The target is a DNA-directed DNA polymerase, possibly a single domain of it: MNPRNYKAVDWQTRYNELANNTENKLLKHFYAGAYNQDKAAVEDVPFVAMDFETTGLNSQDDDIVSVGLVPFNLRRIYCKHSRHWVVQPRRNLHEESILIHGITHSEVDDAPDFNRIIEPLLEALSGKVVVVHYAAIERHFLNNALLLRLKEGIEFALVDTMELEKRALKARQGVLGRLFNTKLGSLRLTDCRERYSLPPYNNHNALTDALATAELLQAQLSHHYRVDTPISELWV

The starting minibinder is: MELESLKKMVDDLVDEYPDEESDELKKIIISIIAARLTFILKKFPNSKDVLEYYKEKLEKVGLKMYIKDGKVKVEKIKN

The predicted pose of the binder on its target:
Amino acid sequence: MNPRNYKAVDWQTRYNELANNTENKLLKHFYAGAYNQDKAAVEDVPFVAMDFETTGLNSQDDDIVSVGLVPFNLRRIYCKHSRHWVVQPRRNLHEESILIHGITHSEVDDAPDFNRIIEPLLEALSGKVVVVHYAAIERHFLNNALLLRLKEGIEFALVDTMELEKRALKARQGVLGRLFNTKLGSLRLTDCRERYSLPPYNNHNALTDALATAELLQAQLSHHYRVDTPISELWV
Amino acid sequence: MELESLKKMVDDLVDEYPDEESDELKKIIISIIAARLTFILKKFPNSKDVLEYYKEKLEKVGLKMYIKDGKVKVEKIKN
């Protein structure tokens, strides 16, 4: 028995269920407005790239410190509509890792709790397909942050640029490469971007990494997919 | 990546430079413009016309550029 081990979600059906069954009014509104046109061609899909900076990699023990959002589509990145929030972590009053993200102690001390950004965050995600590099991290951190504050978690469709790059590398590897156990290349965001000759960015923060993820998706789709590919082939 | 594609990336970002005052967003976008132009400078070192074009384009949105230590720097123009 592995009913918890679900592989694919029909997001059109799931969003309709969530819109009907969710109790929290902010989440219910988010689901009602969610992008659920599963047969839409990727060239017509509105995306939003998202990145979190966190106090660590454990979604149970670590907290979100900043959020970057960059709306885009296959033709344009809307940097002027980007959003960036710094929030005060709850569990890491004694944590030194804040300096690693380029965020000062005074910025964190002055920052609001995550609860204060939930409504504008959900508004910024609404009606767009969320794009991340490594879906497991962003999905779990956001779900846990909302569970703690709203008593309900969030489910949402993602396009994962790490997963798409893994597919591209496996396709390039071929049958003989798999038989000889040839290693796949790195799946780190910087290394994926280098394979498409995208400029390196040196100042890694949530907004810069969200923009870098948006550019990576544009490159991946241009190189490996038809513009009329249904979004349902890409989201997880 | 070809020079024209890299130019488009810079053009699009300059065209998206925000009108409304958000000091944090402006600093991030300036940093990215500088990084993209530095990448062009390093990959196409004989492209003086490209750098002159971006010097003029950036001035139209209130930004100035210069080269220091092999890197492109971009700053807000003071009145």

All structures and effects on binding described here are computed, so they are plausible estimates rather than measurements.

The first round makes the substitution E16→D in binder helix 1, where the glutamate forms a salt bridge with target R76 and lies along the Y78–K80 loop. With E16→D, predicted binding improves, and the substitution is kept. Aspartate retains the salt bridge and a hydrogen bond to the target's C79 backbone, while binder D12 gains contact with R76. The shorter acid may let the helix sit closer.

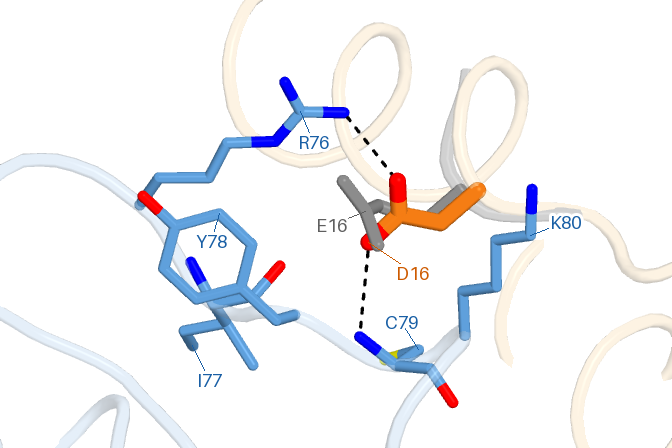
E16→D beside target R76–K80, with the old side chain in gray, the new one in orange and target residues in blue. The close-ups each come from a single predicted structure, whose polar contacts are dashed; a bond that most other predictions lack is treated as absent in the text.

F39→V, in helix 2, replaces a ring resting on the target's S197–P200 loop. Predicted engagement of the target falls sharply relative to the best design so far. The variant cannot be placed reliably on the target, perhaps because valine is too small to cover the loop's prolines.

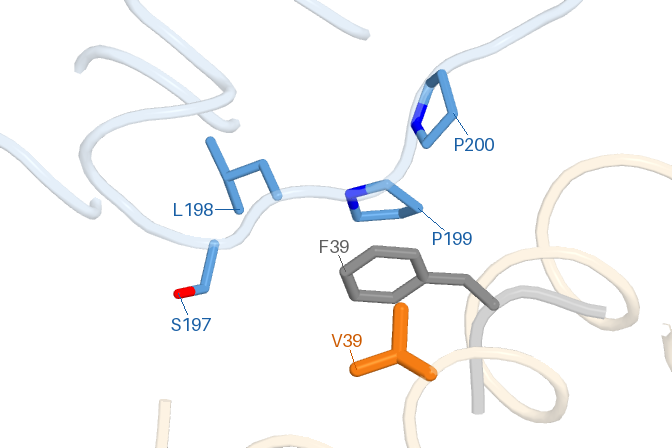
F39→V with target S197, L198, P199 and P200.

M9→F alters a helix 1 residue that touches target L198, P199 and E215. The predicted effect on binding is unfavorable. Phenylalanine keeps E215 and reaches target I77 but leaves L198 and P199, as do binder M1 and L6, respectively. A rigid ring seems to fit here less well than flexible methionine.

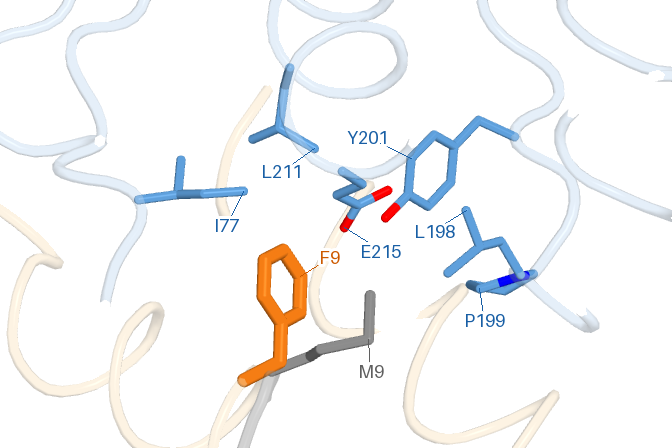
M9→F among target residues including I77, L198, P199 and E215.

E24→Q removes the charge from a helix 2 residue that hydrogen bonds to target H84. With this substitution, modelled binding holds steady, and E24 stays. Glutamine touches H84 without the hydrogen bond, suggesting that neither bond nor charge contributes much.

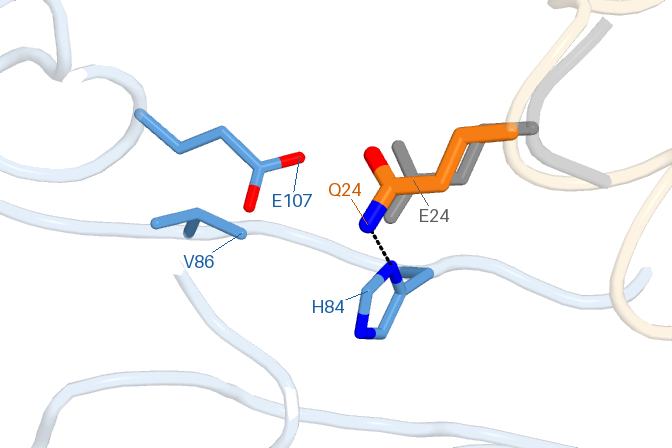
E24→Q near target H84, V86 and E107.

I32→L moves a branch in a helix 2 side chain lying against target Y201 and L211. Computed engagement drops steeply. Leucine touches the same residues, and binder D19 and L25 even gain contacts with target K80 and L207, respectively, so the contacts do not explain the loss.

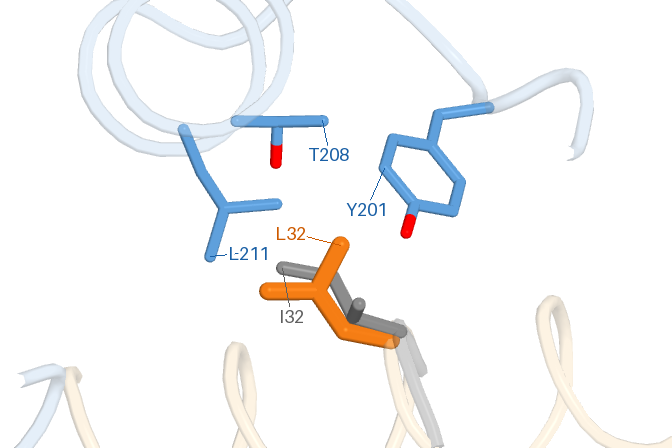
I32→L with target Y201, T208 and L211.

D16→A removes the carboxylate that pairs with target R76, at a residue also hydrogen bonded to the target's C79 backbone. The predicted verdict is strongly unfavorable. No dependable bound arrangement emerges, which suggests that these polar interactions anchor helix 1.

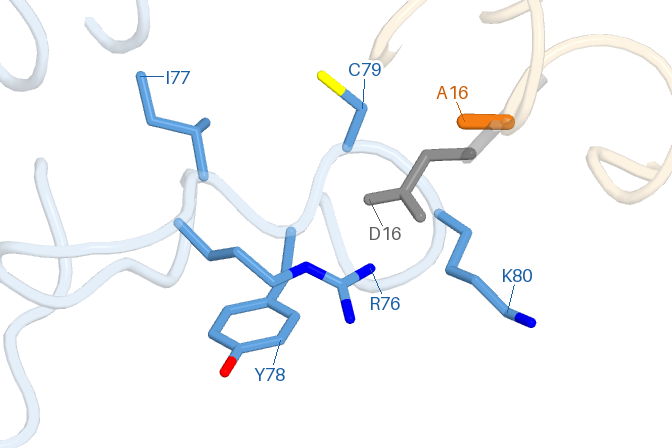
D16→A beside the target's R76–K80 loop.

K43→L replaces a helix 2 lysine that only grazes target S197. With leucine there, predicted binding weakens. The new residue makes no lasting target contact, and binder L6 loses target P199. The effect may be indirect, since the lysine's own contact explains little.

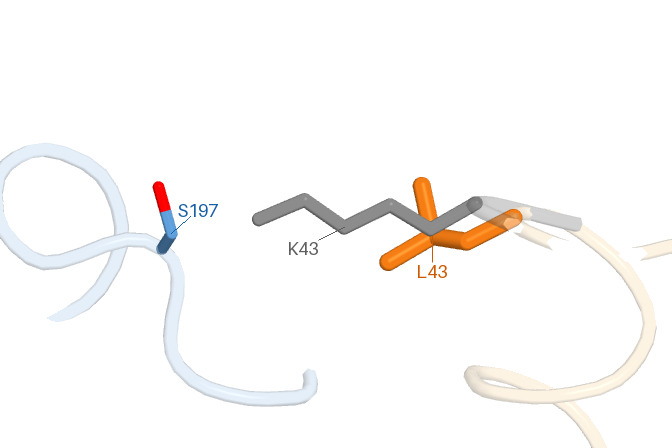
K43→L near target S197.

L13→K puts a charge on helix 1 where leucine sits against target C79. Modelled engagement declines severely. The variant has no well-defined position on the target, probably because burying a charge in this nonpolar contact is costly.

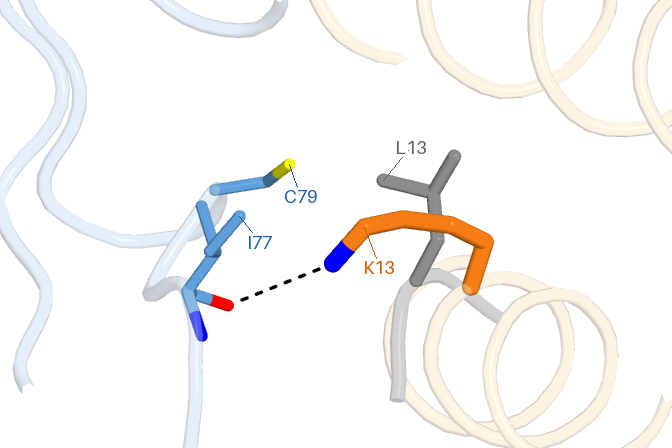
L13→K with target I77 and C79.

The best design so far still carries only E16→D. M1→H changes its N-terminal residue, which touches target S197 and L198. The predicted effect on binding is neutral, and the substitution is not adopted. Histidine finds no stable partner and binder L6 leaves target P199, so these contacts appear dispensable.

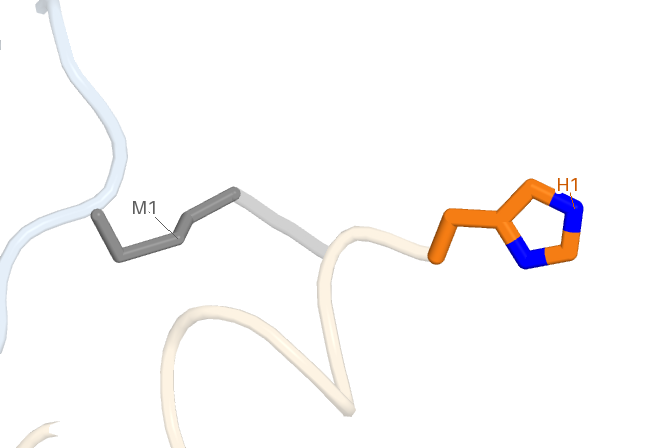
M1→H, with the old binder laid onto the new pose and no target residue close enough to draw.

M1→T puts a small polar residue in place of the same methionine beside target S197 and L198. With M1→T, computed binding is essentially unchanged, and M1 remains. The same contacts disappear as with histidine, again suggesting that the terminus carries little of the interface.

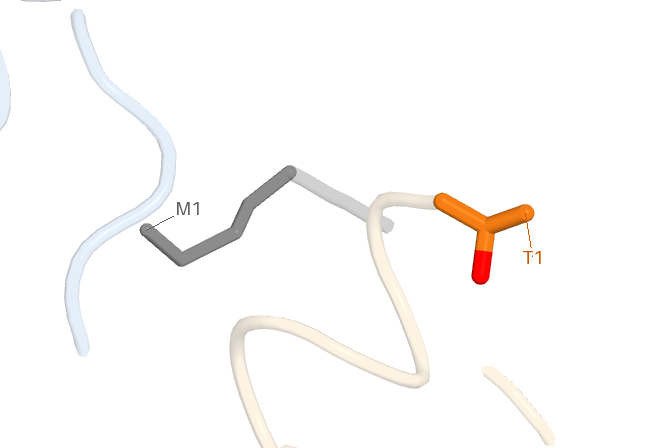
M1→T, with the old binder laid onto the new pose and no target residue in range.

L6→Y replaces a helix 1 leucine that touches target P199. Predicted engagement strengthens, and the substitution is carried forward. Tyrosine lies against target S197 and hydrogen bonds to its backbone, while binder M1 releases S197 and L198. The longer side chain with a polar tip probably suits this loop's exposed backbone.

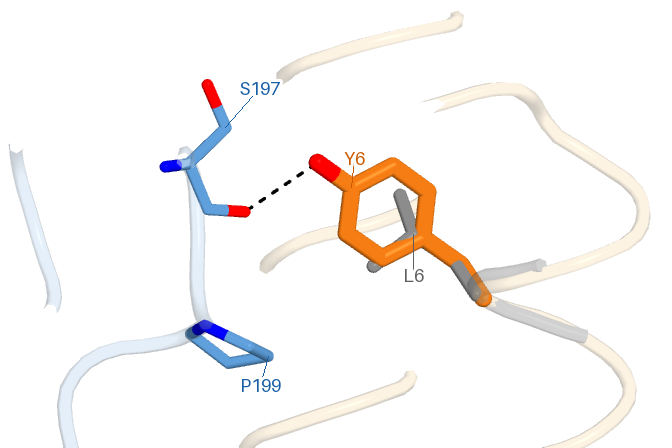
L6→Y with target S197 and P199.

E2→S changes a residue in the binder's N-terminal loop that has no persistent target contact. The modelled verdict is neutral, and E2 is retained. Serine also stays clear of the target, consistent with a position outside the interface.

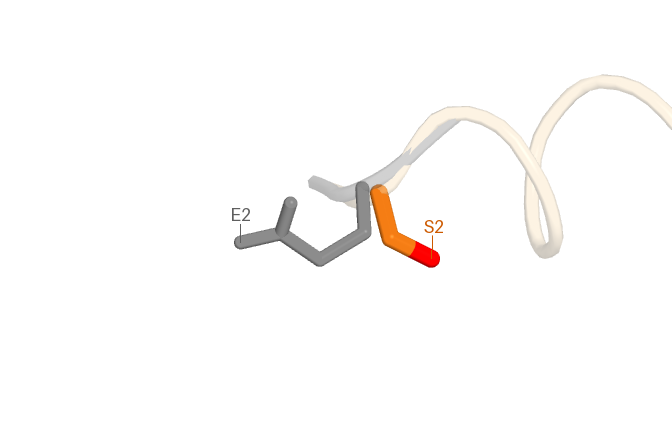
E2→S, with no target residue near enough to show.

F39→M exchanges the ring covering target L198, P199 and P200 for a flexible chain. With F39→M, predicted binding weakens greatly. Methionine touches only P199, and binder M9 loses target E215, although binder M1 regains L198. Taken with the valine result, this suggests that hydrophobicity alone is insufficient and that the prolines favor a broad aromatic face.

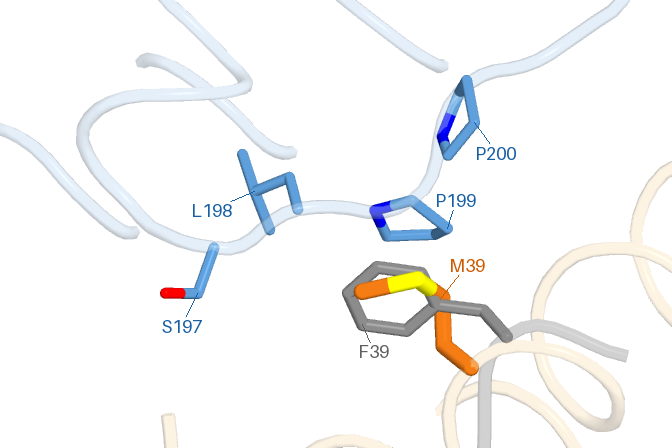
F39→M beside the target's S197–P200 loop.

D16→M places a nonpolar chain where aspartate meets target R76, K80 and the C79 backbone. Computed engagement is far weaker. As with alanine, no convincing complex emerges, so bulk apparently cannot replace the carboxylate's charge and hydrogen bonding.

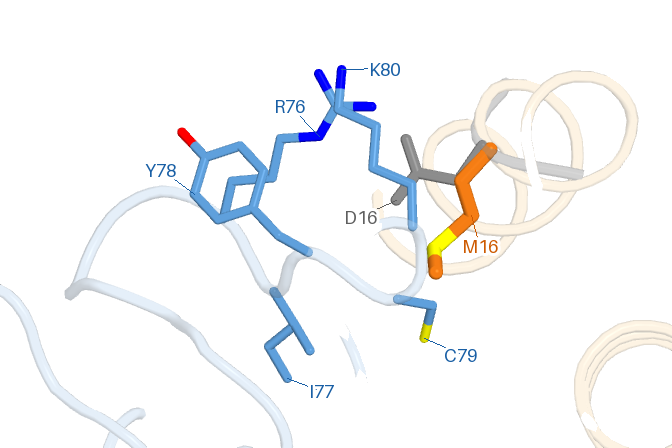
D16→M near target R76–K80, with the variant laid onto the earlier design's pose.

L25→I reshapes a helix 2 residue that only brushes target S82, H84 and L207. The predicted effect is favorable, and I25 joins D16 and Y6 in the best design so far. Isoleucine settles against target R83, H84 and L207, and binder I32 gains target T208. Branching nearer the backbone may fill this space more closely.

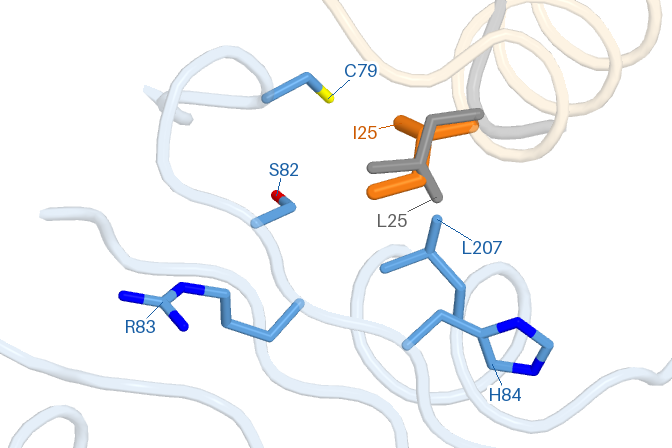
L25→I among target C79, S82, R83, H84 and L207.

E20→I changes a residue in the loop between binder helices 1 and 2 that makes glancing contact with target C79 and K80. With E20→I, modelled binding improves, and the substitution is kept. Isoleucine rests on both residues, and binder D16 adds packing against C79 and a hydrogen bond to the K80 backbone. Farther away, binder Y6 gains target P199, while binder A35 loses target Y201. A nonpolar side chain probably covers C79 better and steadies the neighboring polar anchor.

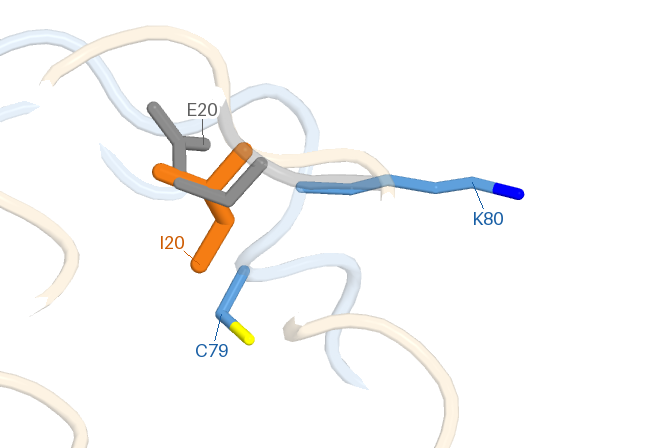
E20→I with target C79 and K80.

The best design overall carries L6→Y/E16→D/E20→I/L25→I and is predicted to bind far better than the starting design, with a confidently modelled interface: MELESYKKMVDDLVDDYPDIESDEIKKIIISIIAARLTFILKKFPNSKDVLEYYKEKLEKVGLKMYIKDGKVKVEKIKN

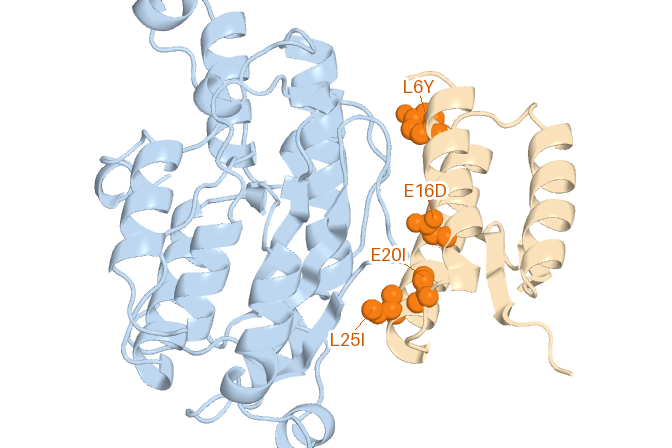
The final complex, with the target in pale blue, the binder in pale orange and the side chains that differ from the start as orange spheres.

The predictions favor a binder that holds two target loops. At the target's R76–K80 loop, they favor an acid at binder position 16, aspartate over glutamate, to pair with R76 and accept backbone hydrogen bonds. Beside it, nonpolar side chains at binder positions 13 and 20 cover target C79. At the target's S197–P200 loop, they favor an aromatic ring at binder position 39, flexible methionine at 9 and a tyrosine at 6 that reaches the backbone. On helix 2, isoleucine is preferred to leucine at both 25 and 32, facing target H84 and L207 and target Y201 and L211, respectively. Binder R36 also bonds to target Y201 and E215, although no round tests its contribution.

The predictions argue most strongly against removing the acid at binder position 16, placing lysine at 13, giving up the ring at 39 or changing I32 to leucine. Phenylalanine at 9 and leucine at 43 carry smaller penalties, while positions 1, 2 and 24 tolerate the substitutions tried.